# An antibody Fv against a TraR/DksA family regulator

A glutamate sits in an acidic loop of our target, a TraR/DksA family transcriptional regulator from Aeromonadaceae, and both chains of the starting Fv converge on it. Every structure and binding effect described here is computed, not measured.

Target sequence: MSSNITEQELEQRLLAVAEDRRHHFLCALRELDAGLATRLQHLPPDEWADHSALAAWPQLLPQLKALRQADAALCQWQLGLYGLCSDCEAELTPAQLLADPCRQRCDHCEAKYRKAQHGSWTL

Starting Fv: VH: QVQLVQSGAEVKKPGASVKVSCKAFGYTSTGGGIHWVRQAPGQGLEWVGWISLSNGNTRYAQKFQGRVTMTRDTSISTAYMELSRLRSDDTAVYYCARRLGRRTGYGYSWGQGTMVTVSS VL: DIQMTQSPSSVSASVGDRVTIACQASQYISNVLNWYQQRPGKAPQLLIYAAGILASGVPSRFSGSGSGTDFTLTINSLQPEDFATYYCQQTLRLPFTFGGGTKLEIK

Predicted structure:
Amino acid sequence: MSSNITEQELEQRLLAVAEDRRHHFLCALRELDAGLATRLQHLPPDEWADHSALAAWPQLLPQLKALRQADAALCQWQLGLYGLCSDCEAELTPAQLLADPCRQRCDHCEAKYRKAQHGSWTL
Amino acid sequence: QVQLVQSGAEVKKPGASVKVSCKAFGYTSTGGGIHWVRQAPGQGLEWVGWISLSNGNTRYAQKFQGRVTMTRDTSISTAYMELSRLRSDDTAVYYCARRLGRRTGYGYSWGQGTMVTVSS
Amino acid sequence: DIQMTQSPSSVSASVGDRVTIACQASQYISNVLNWYQQRPGKAPQLLIYAAGILASGVPSRFSGSGSGTDFTLTINSLQPEDFATYYCQQTLRLPFTFGGGTKLEIK
Repeated sequence: MSSNITEQELEQRLLAVAEDRRHHFLCALRELDAGLATRLQHLPPDEWADHSALAAWPQLLPQLKALRQADAALCQWQLGLYGLCSDCEAELTPAQLLADPCRQRCDHCEAKYRKAQHGSWTL
Repeated sequence: QVQLVQSGAEVKKPGASVKVSCKAFGYTSTGGGIHWVRQAPGQGLEWVGWISLSNGNTRYAQKFQGRVTMTRDTSISTAYMELSRLRSDDTAVYYCARRLGRRTGYGYSWGQGTMVTVSS
Repeated sequence: DIQMTQSPSSVSASVGDRVTIACQASQYISNVLNWYQQRPGKAPQLLIYAAGILASGVPSRFSGSGSGTDFTLTINSLQPEDFATYYCQQTLRLPFTFGGGTKLEIK
């Protein structure tokens, strides 16, 4: 069921979460490589996650995943596809979107994705 | 705003293949995907599958697994559905569709349909 | 797979009549249900989404209700252009299945 949140309020919530994830990523990077953090800060934020120099810092994977999800959600908003599962286009629930505005997958596809990452067999 | 235009009617013999195209006019982004749905004469609507326009990933209904291939060409905003080893009960109108956005209910917006007739 | 069952399969009615069409899902689908109108020789057109919200440009004589597994489409004061086939569809989970359709015919 769709909430009574206006389109504008939903967009503002998404933008706030995306900004928070961008800030958190830069802070984590600055603790590892302040020079690179300064260089990225001068680039458009949607270019940060794919910067080749980040290969030196695999410990940033959690922050990179969060950043990529935010970038994907913002892109989905621009395309009119926000609120659909990226893997099957089933509707995400209002509760799922309120809890995590950057959520990409429905429960079924998320379970399938996690199974594929662990080799997908019942062990 | 976005219009889906499909290729023209096809007549095929059993055992042949058919490839139907679906062009998305007024939309040049590679976001989202295209669903394929068919309707045999006098029958209801049957989901065939889906392809992501952004990365080409596919989902097929189990009934069509092994006989259907969906592809896309992002440079011309076009999706394709190819159905092989045709038999007479594949005679149907084949529709492409895309999901509408949240403000319009995520429902399908449909192409005009492509009649595929399979006869001896 | 989630099965969608529509009833009746056909209805004969006159202009001005009230018509109700039922759709039942085999599993809980919340309100993730669409209704489509299909005129002969044409592609289906979105009529109602989220069980009860009218799509843009759809006349107010159409209404939808229901949640969970049982849904209805109602047409008040039937007009000549309303003689068509109506389909429900769930989009909660692939495959996005359709009801068998209800053909609305002029009496």

Numbering is sequential along each chain. The glutamate, target E89, hydrogen-bonds with VH H35, VH W50 and the backbone of VH G33, while VH R99 and VL F96 rest against it. Each design is compared with its parent, the best design so far.

## VH N57D/T104H

Carrying VH N57D/T104H, the Fv is predicted to bind far better than its parent. Position 57 has no stable target contact before or after, and H104 only grazes target G80. Elsewhere, VH R102 gains a backbone hydrogen bond to target Y82 as VH Y106 loses its own bond there, and VL T91 bonds to target E91. The benefit may therefore be indirect. Both mutations are carried forward.

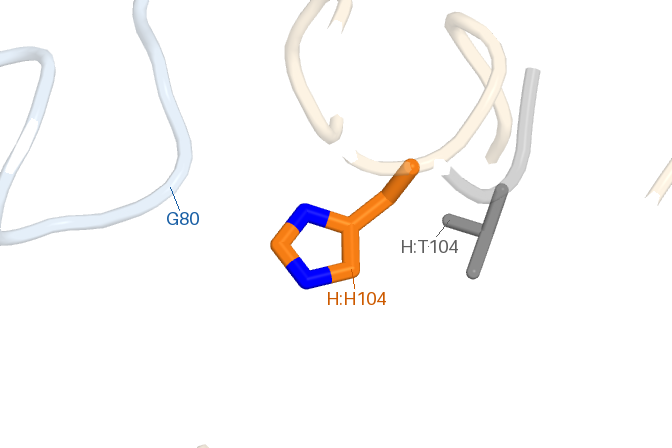
VH T104H beside target G80, with the old side chain gray, the new one orange and the target blue. Each close-up shows one of several predicted models, with close polar atoms joined by dashes; the discussion ignores those that don't recur across predictions.

## VH Y27W / VL V32Y

VH Y27W / VL V32Y is expected to make the Fv a more potent binder than its parent. Neither aromatic at VH 27 holds the target steadily. VL Y32 lies against target E91 as valine did, perhaps covering it more fully. The backbones of VH T30 and G32 gain hydrogen bonds to target Q76 and S86, respectively. We cannot divide the credit, and this design becomes the parent.

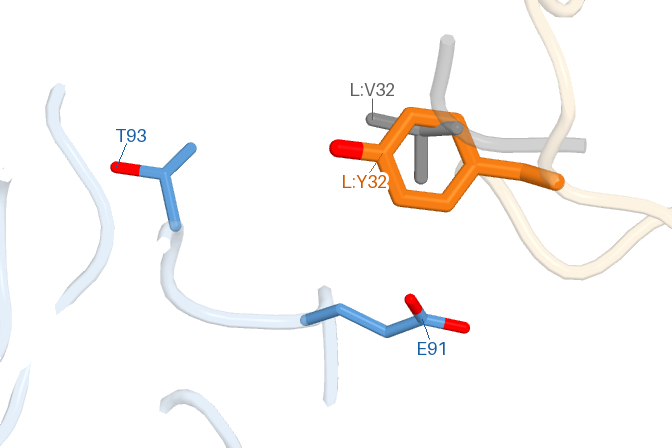
VL V32Y with target E91 and T93.

## VH G32H/R103H

As a variant of the parent, VH G32H/R103H is a much weaker predicted binder. H32 reaches target Q76, L81 and L84 but gives up glycine's backbone bond to target S86. H103 loses arginine's hydrogen bond to the backbone of target W77. The added packing apparently cannot repay these losses, and the parent stays.

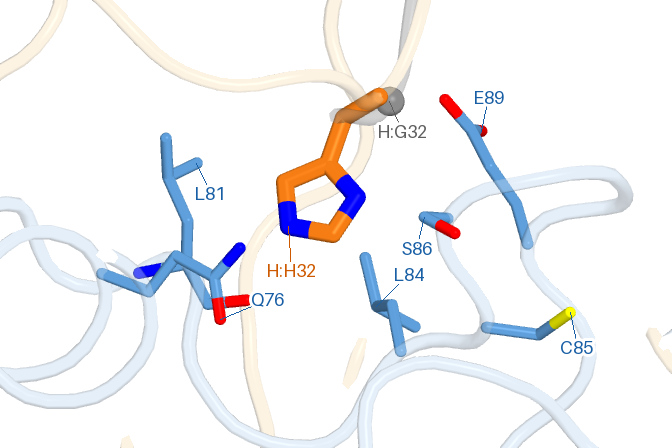
VH G32H with target Q76, L81, L84 and S86.

## VH R102I/Y106T

Versus the parent, VH R102I/Y106T is modelled as about an equally good binder. I102 keeps the backbone bond to target Y82 but loses the salt bridge to target E7. T106 only brushes target L84 and E91, where tyrosine lay firmly. VH R103 takes over the E7 bridge, which may compensate. Neither mutation is kept.

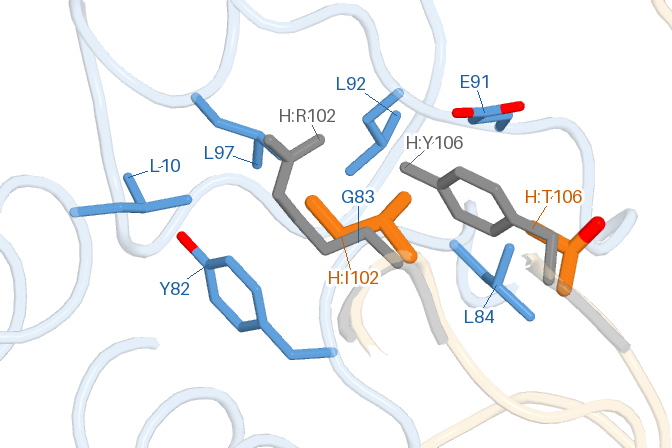
VH R102I/Y106T with target Y82, G83, L84 and E91.

## VH G32D / VL F96H

With VH G32D / VL F96H, predicted binding is greatly impaired relative to the parent. VH D32 loses the backbone bond to target S86 and brings a negative charge near target E89, a plausible source of repulsion. VL H96 drops phenylalanine's contact with that glutamate. We keep the parent.

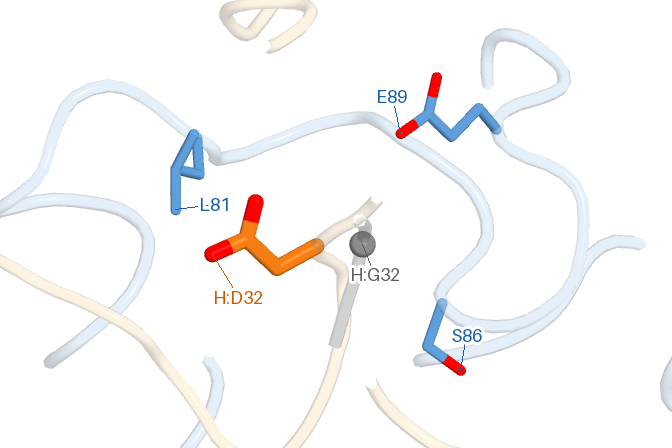
VH G32D with target L81, S86 and E89.

## VH R98L / VL L92V

VH R98L / VL L92V is predicted to leave the Fv less potent at binding than its parent. The shorter VH L98 no longer reaches target L81, while VL 92 skims target A90 as before. VH T30 and G32 lose their respective bonds to target Q76 and S86, suggesting that the arginine helps position CDR-H1. The pair is set aside.

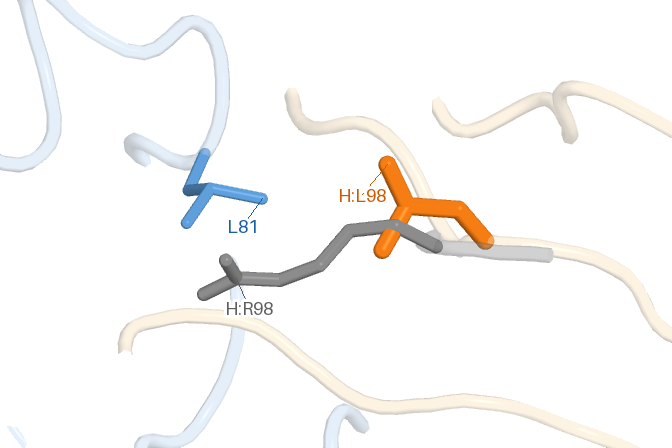
VH R98L with target L81.

## VH G101R / VL Y32K

Built on the parent, VH G101R / VL Y32K is computed to be a far weaker binder. VH R101 retains glycine's backbone bond to target G80 and adds a salt bridge to target E7, while VL K32 adds one to target E91. However, VH G32 loses its bond to target S86, and VH R99 its packing against target E89. Matching charges seems not to offset that disruption, so the parent stands.

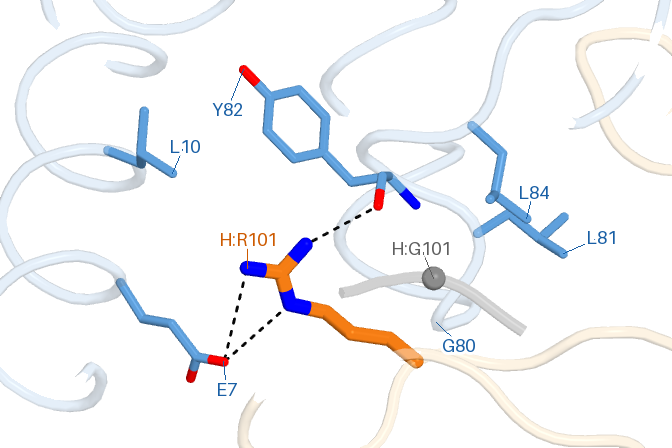
VH G101R with target E7, G80 and Y82.

## VH G31N/G101L

Against the parent, VH G31N/G101L is expected to be much the weaker binder. N31 trades a glancing contact with target S86 for others around target Q76. L101 settles on target G83, L84 and E91, the patch VH Y106 covers in the parent. The Fv shifts and loses CDR-H1 backbone bonds, possibly to accommodate the added bulk. Both glycines stay.

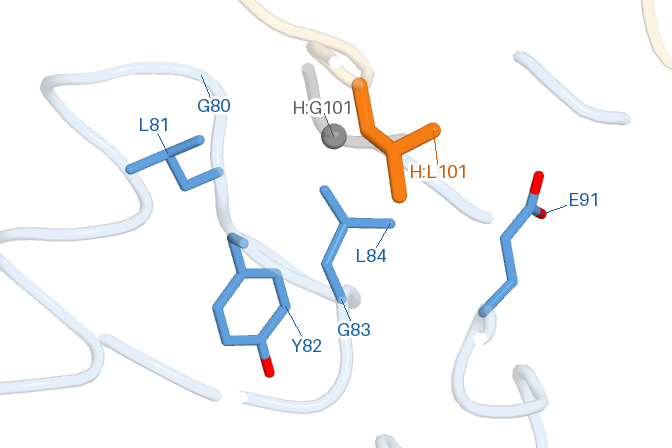
VH G101L with target G80, G83, L84 and E91.

## VH G101L / VL F96L

Carrying VH G101L / VL F96L, the Fv is modelled as binding far worse than its parent. VH L101 again adds contact with target G83, L84 and E91. VL L96 lets go of target E89, and VH H35 and R99 also stop packing there. The repeated G101L is suspect, though not isolated. The parent is retained.

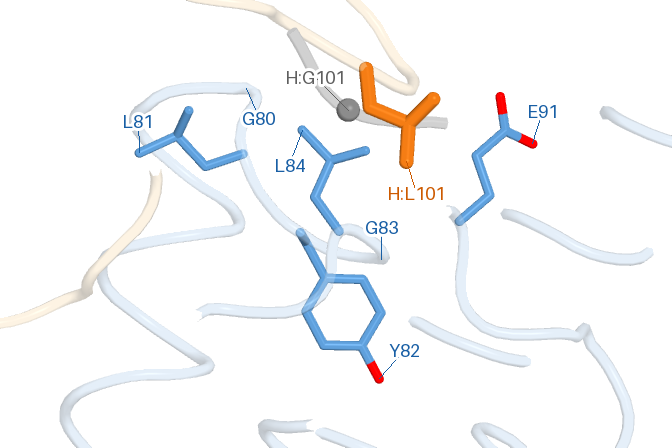
VH G101L with target residues G80 through L84 and E91.

## VH R98F/G101K

VH R98F/G101K is predicted to render the Fv a much less potent binder than its parent. F98 still touches target L81 and K101 still bonds to target G80, so the local contacts do not explain the result. Farther away, VH G32 loses its bond to target S86 and VH H35 its packing on target E89. Neither mutation is adopted.

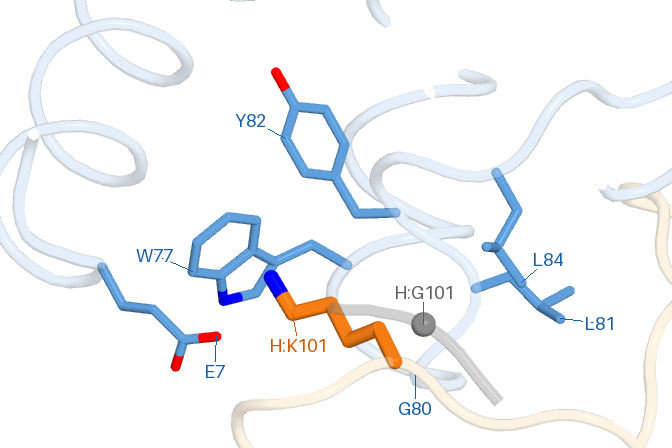
VH G101K with target E7, G80 and L81.

## VL T91H/F96N

As a variant of the parent, VL T91H/F96N is predicted to bind about equally well. H91 loses threonine's hydrogen bond to target E91, and N96 leaves target E89. New bonds from VH S52 and S54 to target D87 may balance this. VL F96 is thus replaceable here, hinting that the VH mutations mattered more in its earlier pairings. The parent is unchanged.

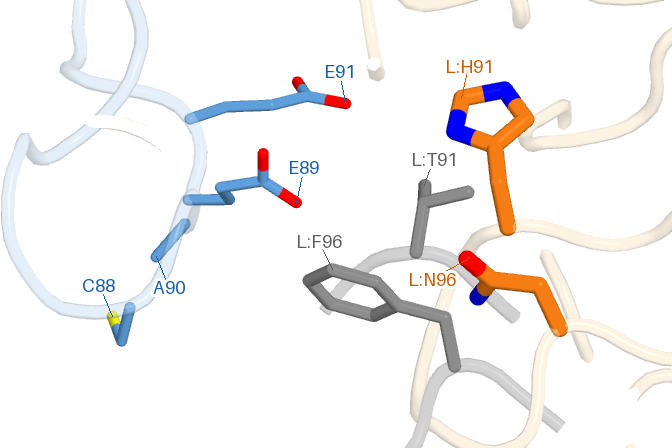
VL T91H/F96N with target C88, E89, A90 and E91.

## VH R102H / VL Y32F

Versus the parent, VH R102H / VL Y32F is by far the weaker predicted binder. In the parent, VH R102 spans target E7, L10 and Y82, and VL Y32 meets target E91. Histidine is shorter than arginine and mostly neutral, and phenylalanine lacks tyrosine's hydroxyl. This design cannot be placed reliably on the target, so the cause remains open. We discard it.

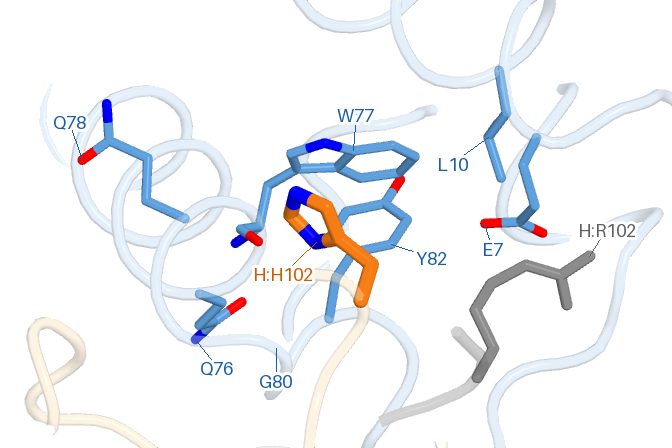
VH R102H laid onto the parent's pose, with target E7, L10 and Y82.

## VH R99Y / VL F96W

With VH R99Y / VL F96W, computed binding falls far below the parent's. Both original residues press on target E89, and VH R99 also forms a salt bridge with target E91. Removing that charge and enlarging the side chains could spoil the fit, but the binding geometry is too uncertain to tell. The parent remains.

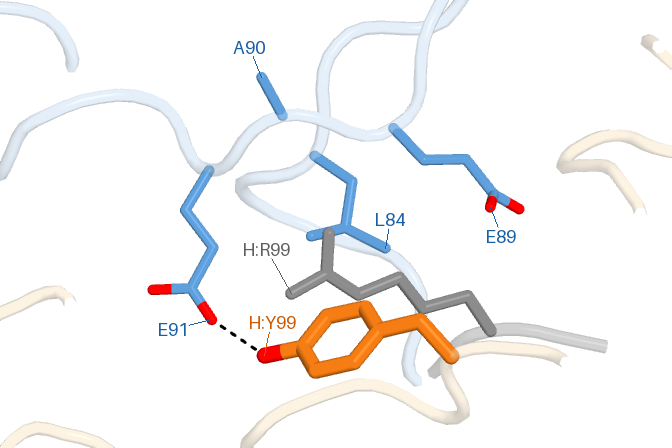
VH R99Y with target L84, E89 and E91.

## VH T30W/Y106N

VH T30W/Y106N is expected to make the Fv less potent at binding than its parent. W30 keeps threonine's contacts with target A72, C75 and Q76 but loses the backbone bond to target S86. N106 scarcely reaches tyrosine's patch, and VH R99 loses its salt bridge to target E91. Similar losses were tolerated in the Y106T design, so they alone may not explain the drop. The pair is not kept.

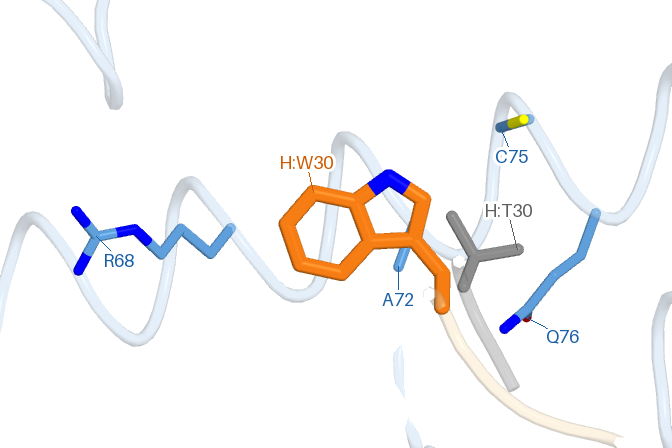
VH T30W with target A72, C75 and Q76.

## VH Y27W/N57D/T104H / VL V32Y

The best design overall carries VH Y27W/N57D/T104H / VL V32Y. It is predicted to bind far better than the start, with a confidently modelled interface.

Final Fv: VH: QVQLVQSGAEVKKPGASVKVSCKAFGWTSTGGGIHWVRQAPGQGLEWVGWISLSNGDTRYAQKFQGRVTMTRDTSISTAYMELSRLRSDDTAVYYCARRLGRRHGYGYSWGQGTMVTVSS VL: DIQMTQSPSSVSASVGDRVTIACQASQYISNYLNWYQQRPGKAPQLLIYAAGILASGVPSRFSGSGSGTDFTLTINSLQPEDFATYYCQQTLRLPFTFGGGTKLEIK

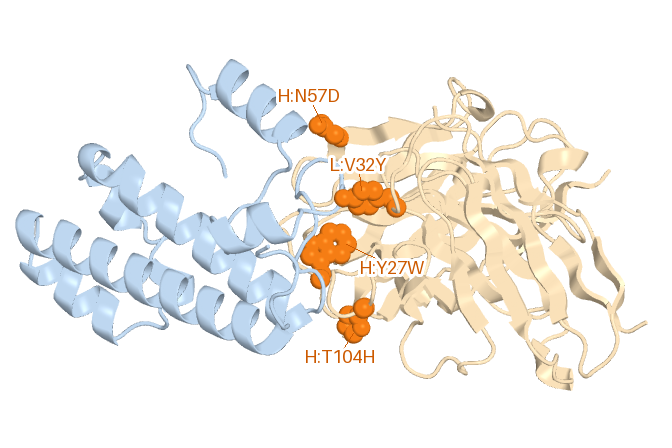
The whole final complex, with the target pale blue, the Fv pale orange and side chains that differ from the start as orange spheres.

## What this target wants

The predictions favor hydrogen-bond donors around target E89, supplied by VH H35, VH W50 and the VH G33 backbone, with a positive VH R99 bridging to target E91. In the best design, VL Y32 also lies against E91, and a long side chain at VH 98 reaches target L81.

They also favor close backbone pairing: VH G32 with target S86, VH G101 with target G80, and VH 102 with target Y82. Keep both glycines, since every design replacing either fares far worse, although always alongside a second mutation. An arginine at VH 102 or 103 can meet target E7, while VH 106, VL 91 and VL 96 tolerate some substitutions.

Avoid bulk at those glycines, negative charge beside target E89, and new salt bridges or packing that come at the expense of the CDR-H1 backbone bonds.